# Shaping a minibinder around the loops of a DsrE family protein

We begin with a proline. It sits in a surface loop of our target, a DsrE family protein from Pseudonocardia, with an arginine on one side and an aspartate on the other. Facing it is a helical minibinder of 88 residues.

The target sequence: MSSDRPVRVVVQHDTIDRDAVRAVTNLLRALPGARVRLVLHGPAVLTSRADLTELDDLPPEAEVVACRTALRDRGIDPADLRPDVGTVPSGVAEVVQLQHDGWSYLRV

The starting binder: SEERLRIVRELLEAFGRARSPREVADIIEEFPLEERVIGKLLARRIVKRHRELRGAPFVYALRLAEELLSDEEFMEELEEKYEELLRR

This is the structural model for those sequences.
């Protein structure tokens, strides 16, 4: 079955929209059982705010993290983040590390 | 199911240690990968509740999350989502 060695995909996204949600949804439909980690960079970290709804429809099995450097640069208070979004110290480092660990890379 | 209820209960108990959305997210990552989807569904219900409470601190919405243990609609939604993942 698909659980032997799941496809692992790191998805990089840097715009304020629902395109990453659409792409991750389509990806999981095409590759059932894939492990998906969505990394939000630059302006896209705004969608990690609890009062914004762009991520409400992200498949719950997808992991999502926001770059802390980008959050800080934009003055986004950690208290205002969605509780279903994690953070990493550096989004670019996360993407590089996961590729080093063998994850497939997708930019949307 | 009884197993999913146990996981929800464990997650909500762990969420009792949290004071912020970031701490909730960190707690979810402490759980086994297959249980994190339940944590994510809980977290989304909490953030939706928080939006409805306009002006209330996040921790208030977090404390009300124990009500989800007896919310039949939520538990049915959670079971449906979990079964969809098992079919993939």
């Amino acid at each position: 079955m698909s659980s032997d060695r799941p496809v692992r995909v790191v998805v990089q996204h840097d715009t304020i929209d629902r395109d990453a949600v659409r792409a991750v949804t389509n990806l999981l439909r095409a590759l059932p059982g894939a492990r998906v980690r969505l990394v939000l960079h630059g302006p896209a970290v705004l969608t990690s705010r609890a009062d914004l709804t762009e991520l409400d429809d992200l498949p719950p099995e997808a992991e999502v993290v926001a770059c802390r450097t980008a959050l800080r640069d934009r003055g986004i208070d950690p208290a205002d983040l969605r509780p279903d979004v994690g953070t990493v110290p550096s989004g670019v480092a996360e993407v590089v590390q996961l590729q080093h660990d063998g994850w497939s890379y997708l930019r949307v | 199911s009884e197993e999913r209820l146990r996981i929800v209960r464990e997650l909500l108990e762990a969420f009792g240690r949290a004071r912020s959305p970031r701490e909730v997210a960190d707690i979810i990552e402490e759980f086994p990968l297959e249980e994190r989807v339940i944590g994510k569904l809980l977290a989304r219900r909490i953030v939706k509740r928080h939006r409805e409470l306009r002006g209330a601190p996040f921790v208030y919405a977090l404390r009300l999350a124990e009500e989800l243990l007896s919310d039949e609609e939520f538990m049915e939604e959670l079971e449906e989502k979990y079964e969809e993942l098992l079919r993939r």

Every structure and outcome we discuss comes from prediction, with no assay behind it.

That proline is target P83. The binder's second and fourth helices approach it, while the third runs across to another target loop holding P60 and E61. Each design makes one or two swaps in the parent, meaning the best binder so far, and is compared with it.

## Around the target's P83

We start with F58G, in the binder's fourth helix, and it ranks lower than the parent. The phenylalanine rests against target P83, whereas the glycine design cannot be placed on the target with confidence. Glycine gives up the ring and tends to loosen helices, so either the contact or the fold may suffer.

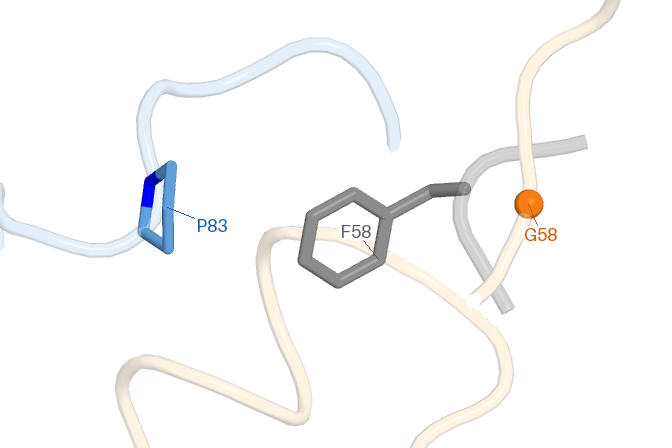
F58G near target P83, with the old side chain in gray, the new one in orange and the target in blue. Here and below, any dashes link polar atoms that lie close in one sampled model; some don't hold up in repeat predictions, and the text doesn't count them.

P21V, in the second helix, also scores below the parent. The binder's proline lies against target A79 and P83. Valine's branched shape may fit poorly here, but without a reliable model of the complex we cannot check. We keep the starting binder.

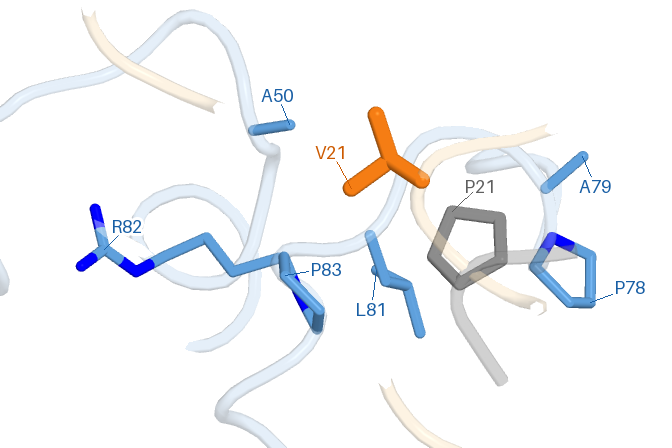
P21V amid target A50, A79, L81 and P83.

## Along the third helix

L33F is predicted to be beneficial. The binder's leucine only grazes target E63, while phenylalanine settles against both E63 and R35. These strand residues are charged, but their carbon stems offer a surface that a broad ring can plausibly cover. This design becomes the parent.

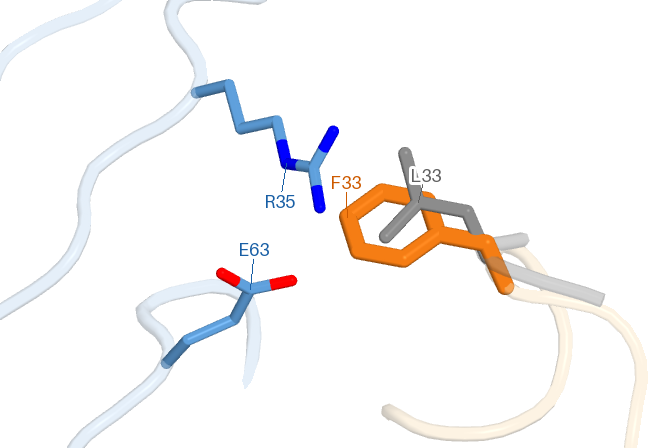
L33F beside target R35 and E63.

Pairing R51K with Y82Q is predicted to be neutral. Binder R51 hydrogen-bonds to the backbone of target A50 and L52 and forms a salt bridge with D56, though it also sits near the positive R82. Of these contacts, lysine retains only the bond to A50. Binder position 82 stays clear of the target either way. Binder R22 gains a backbone hydrogen bond to target V85, which may offset the losses. The parent stays.

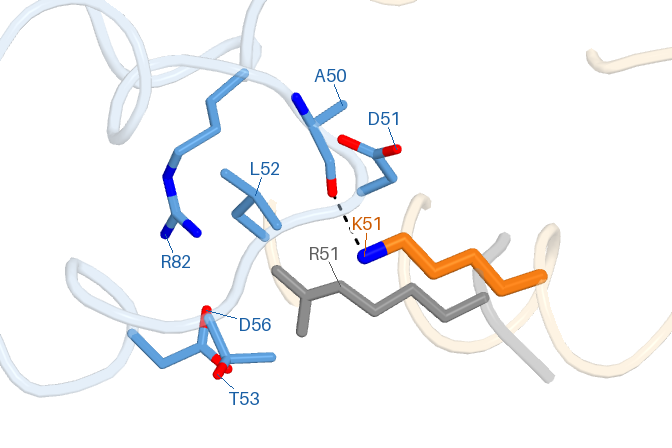
R51K among target A50, L52, D56 and R82.

With E13R and K40R together, the design scores above the parent. Position 13, in the binder's first helix, has no lasting target contact before or after. At binder position 40, lysine bonds to the backbone of target A62; arginine bonds to that of P60 instead and still leans on D84. Both swaps add or keep positive charge, which may suit this acidic site, but we cannot divide the credit. We carry both forward.

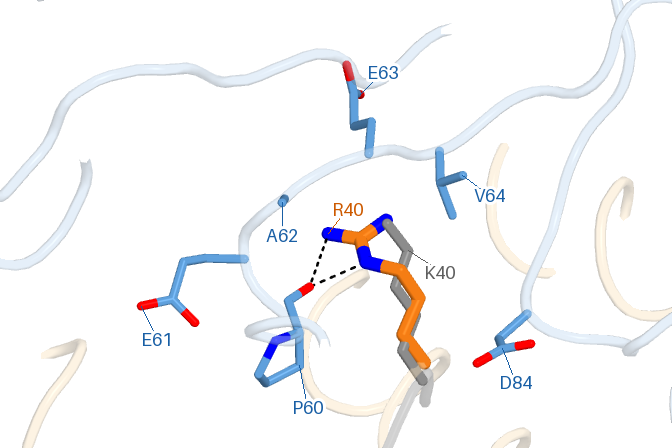
K40R with target P60, A62 and D84.

L42I ranks higher, and becomes the new parent. Neither side chain holds a contact with the target, so direct interactions do not explain the gain. Elsewhere, binder A25 now meets target P83, and binder F33 meets E61. A change in the binder's internal packing may be adjusting how its helices sit.

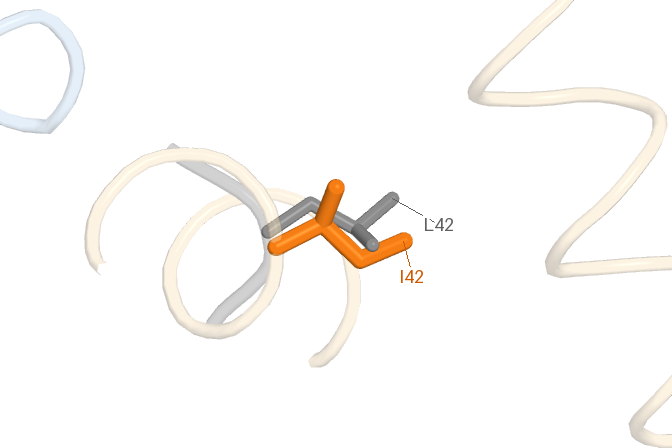
L42I, with no target residue near enough to draw.

## Facing the target's P60, E61 and neighboring strands

Combine F33I with L41S, and the design ranks lower. Binder F33 covers target R35 and E61, but isoleucine reaches only R35. Binder L41 nestles against target P60, which serine hardly reaches. The salt bridge from binder R36 to target E63 also disappears. Both swaps remove nonpolar surface, and either could be responsible.

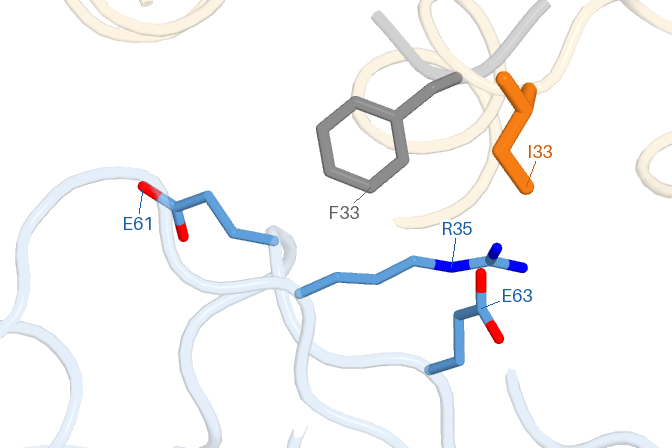
F33I opposite target R35, E61 and E63.

L85A, in the binder's fifth helix, scores level with the parent. By now the leucine merely brushes target E61, and alanine makes no stable contact, so there seems to be little to lose. We keep the leucine.

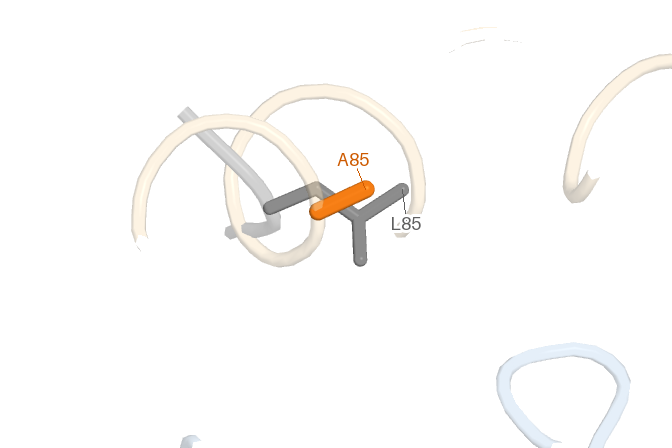
L85A, with the old binder laid onto the new pose and no target residue close enough to show.

For K81I, in the same helix, the predicted effect is neutral. The binder's lysine forms a salt bridge with target E61; isoleucine gives that up and lies against P60. One kind of contact may be compensating for the other. The parent is unchanged.

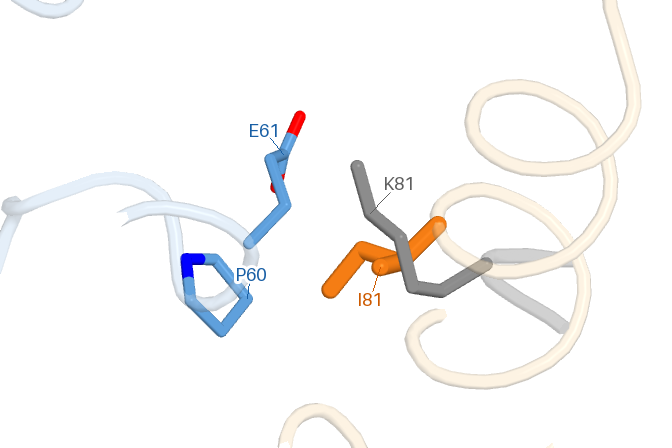
K81I next to target P60 and E61.

F33A, on its own, is predicted to be deleterious. The binder's ring spans target R35 and E61, and alanine is too short to hold either. Again binder R36 loses its salt bridge to target E63. The ring may therefore both cover the target and help keep its neighbor in place.

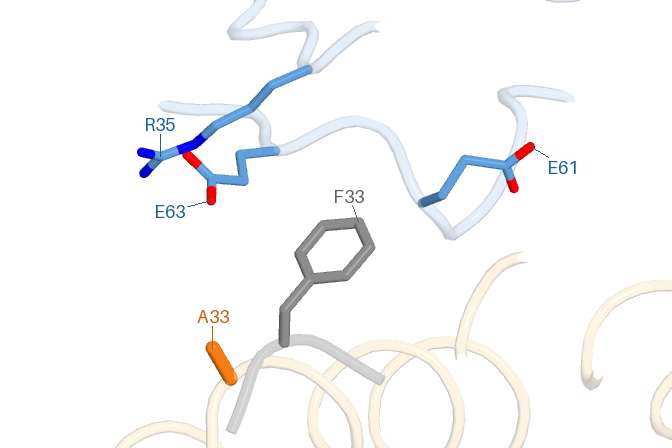
F33A across from target R35, E61 and E63.

## Where charges meet the loops

The design with V24R and R44H ranks far lower. Binder V24 sits snugly on target P83, and the long, charged arginine replacing it barely makes contact. Binder R44 hydrogen-bonds to the backbone of target D56 and L58 and forms a salt bridge with D84. Histidine, shorter and mostly uncharged, only skims D56, R82 and D84. With nonpolar and polar contacts fading together, we cannot single out one swap.

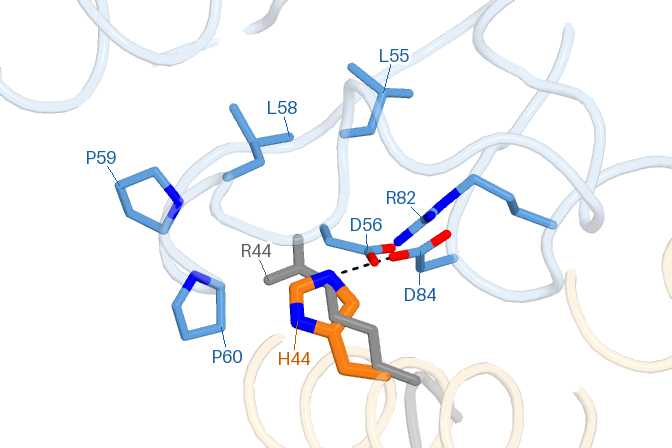
R44H surrounded by target D56, L58, R82 and D84.

R36H with K81Y scores well below the parent. Binder R36 pairs with target E63, despite the positive target R35 nearby, and histidine keeps no dependable contact. At binder position 81, tyrosine trades the salt bridge to target E61 for a hydrogen bond and rests on P60. Since K81I gives up that bridge without penalty, suspicion falls on position 36, although tyrosine's bulk could matter too.

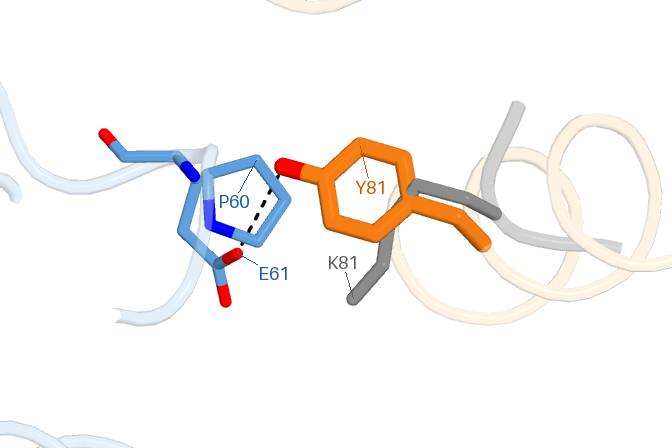
K81Y alongside target P60 and E61.

Taken together, F33L and A43E are predicted to be strongly deleterious. In the parent, binder F33 covers target R35 and E61, and binder A43 tucks against P83. The new design yields no trustworthy arrangement on the target. We already know that leucine ranks lower at position 33. Glutamate may add to the damage by pushing bulk and charge toward the proline and the acidic target D84.

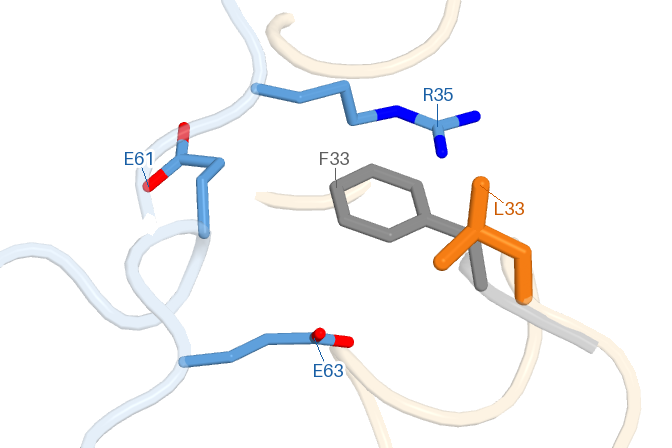
F33L near target R35, E61 and E63, with the variant laid onto the earlier design's pose.

R51H plus L85D ranks much lower. Histidine at binder position 51 keeps the bond to target A50 and touches target D51, but loses the links to L52 and D56. Aspartate at binder position 85 brings a negative charge close to target E61, and binder R88 loses its salt bridge to that glutamate. The R51K design sheds the same links and holds level, and L85A is neutral, so repulsion is an appealing explanation. Histidine's loss of positive charge could also contribute.

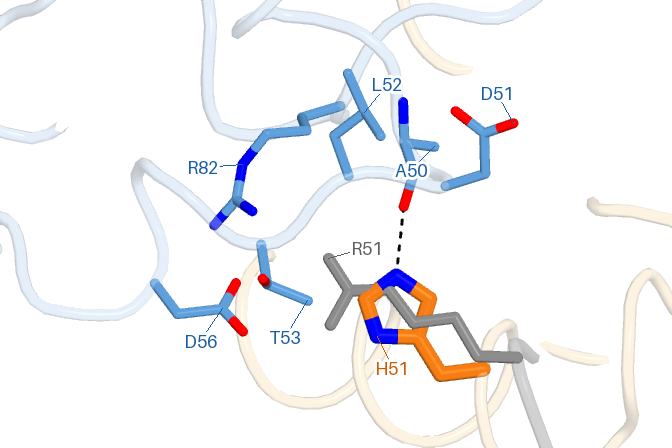
R51H with target A50, D51, L52 and D56.

When R36F comes with K81L, the design scores far below the parent. The binder's new phenylalanine lies on target E63, and its new leucine on P60, but the salt bridges to E63 and E61 are gone. Leucine behaves much like the tolerated isoleucine at position 81, suggesting that nonpolar contact cannot replace the charge at position 36.

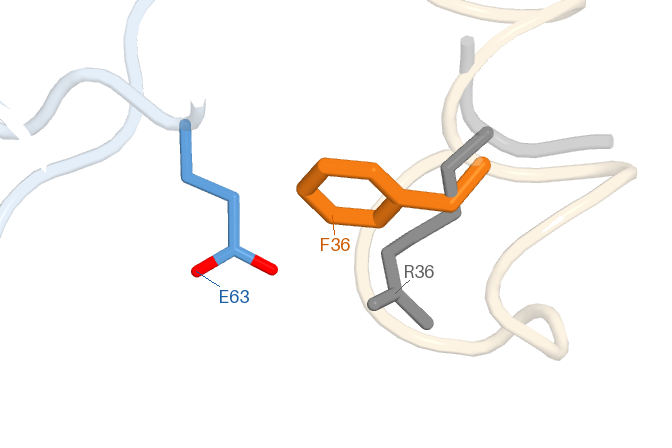
R36F against target E63.

R36N alone is predicted to be highly deleterious. The binder's asparagine is polar, but short and uncharged, and it forms no lasting contact where arginine pairs with target E63. Binder R40 now touches E63, evidently without making up the loss. This swap isolates position 36: histidine, phenylalanine and asparagine all appear in much poorer designs, and all lack the salt bridge. We keep R36.

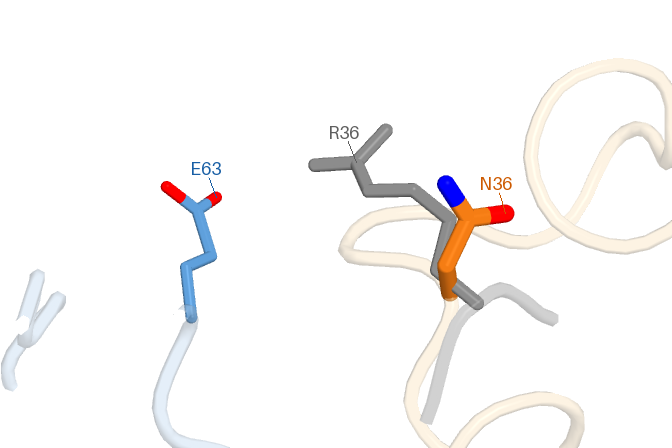
R36N facing target E63.

## The second helix and its neighbors

P21K together with F31Y ranks higher than the parent. At this stage binder P21 touches only target P83, whereas lysine reaches A50 as well, probably using its long carbon stem. Position 31, in a binder loop, has no settled target contact with either ring. Binder R22 gains a hydrogen bond to the backbone of target P78 and moves away from the positive R68. Binder F58 leaves target P83, so that contact appears dispensable here. Lysine offers the more visible explanation, but the swaps are not separated, and both enter the parent.

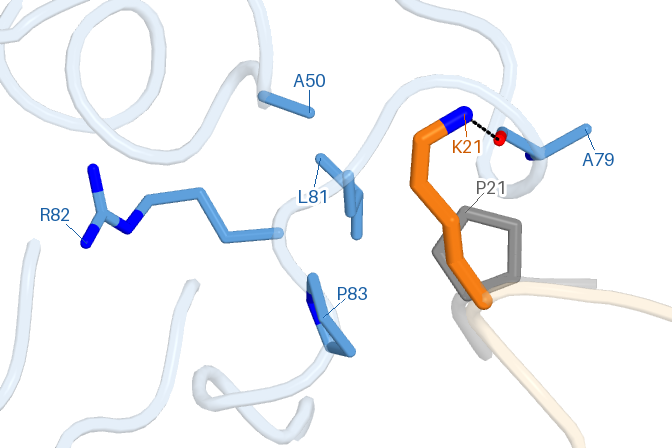
P21K among target A50, A79, L81 and P83.

K21L with V37S scores far below this parent. Leucine at binder position 21 keeps target P83 but loses A50. Serine at binder position 37 still touches target P60 and E61, although it offers less nonpolar surface than valine. The salt bridge that binder R40 now makes with target E63 also goes. Either swap could account for the drop, and we keep neither.

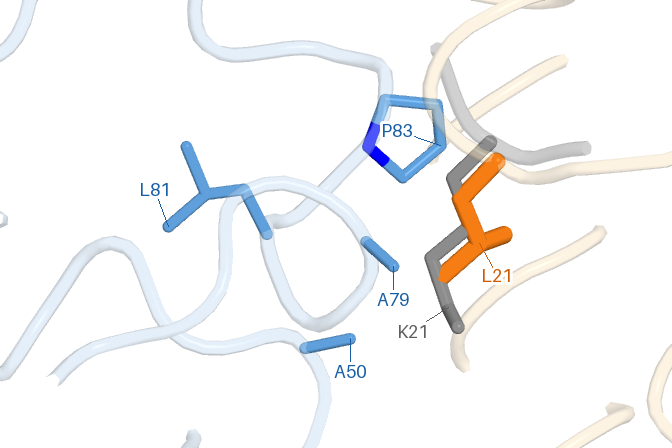
K21L near target A50 and P83.

## What this target asks of a binder

The best design carries E13R, P21K, F31Y, L33F, K40R and L42I. It ranks far higher than the starting binder, and its interface is predicted with confidence.

Its sequence: SEERLRIVRELLRAFGRARSKREVADIIEEYPFEERVIGRLIARRIVKRHRELRGAPFVYALRLAEELLSDEEFMEELEEKYEELLRR

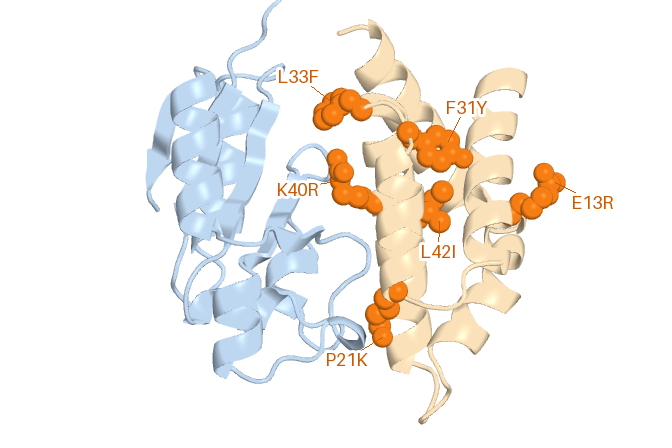
The final complex, with the target in pale blue, the binder in pale orange and side chains that differ from the start as orange spheres.

The predictions favor compact, nonpolar side chains around the target's prolines. Binder V24, A25, A43 and V47 surround P83, while V37 and L41 cover P60. At the edge, binder K21 extends to target A50, and an aromatic ring at position 33 covers target R35, E61 and E63.

They also favor long, positive side chains opposite the target's acids and exposed backbone. The clearest case is binder R36, paired with target E63. Binder R40 joins it, R44 engages target D84, and R51 reaches target D56, though a design with lysine there does about as well. Within the binder, isoleucine is preferred to leucine at 42, for reasons the contacts leave open. Positions 81 and 85 tolerate isoleucine and alanine, respectively.

The single swaps argue against removing the arginine at binder position 36, shrinking the ring at 33, or using glycine at 58 or valine at 21. With less certainty, the paired swaps warn against serine facing target P60, histidine at binder 44 or 51, an acid beside target E61, and charge at binder 24 or 43, where the helices close around P83.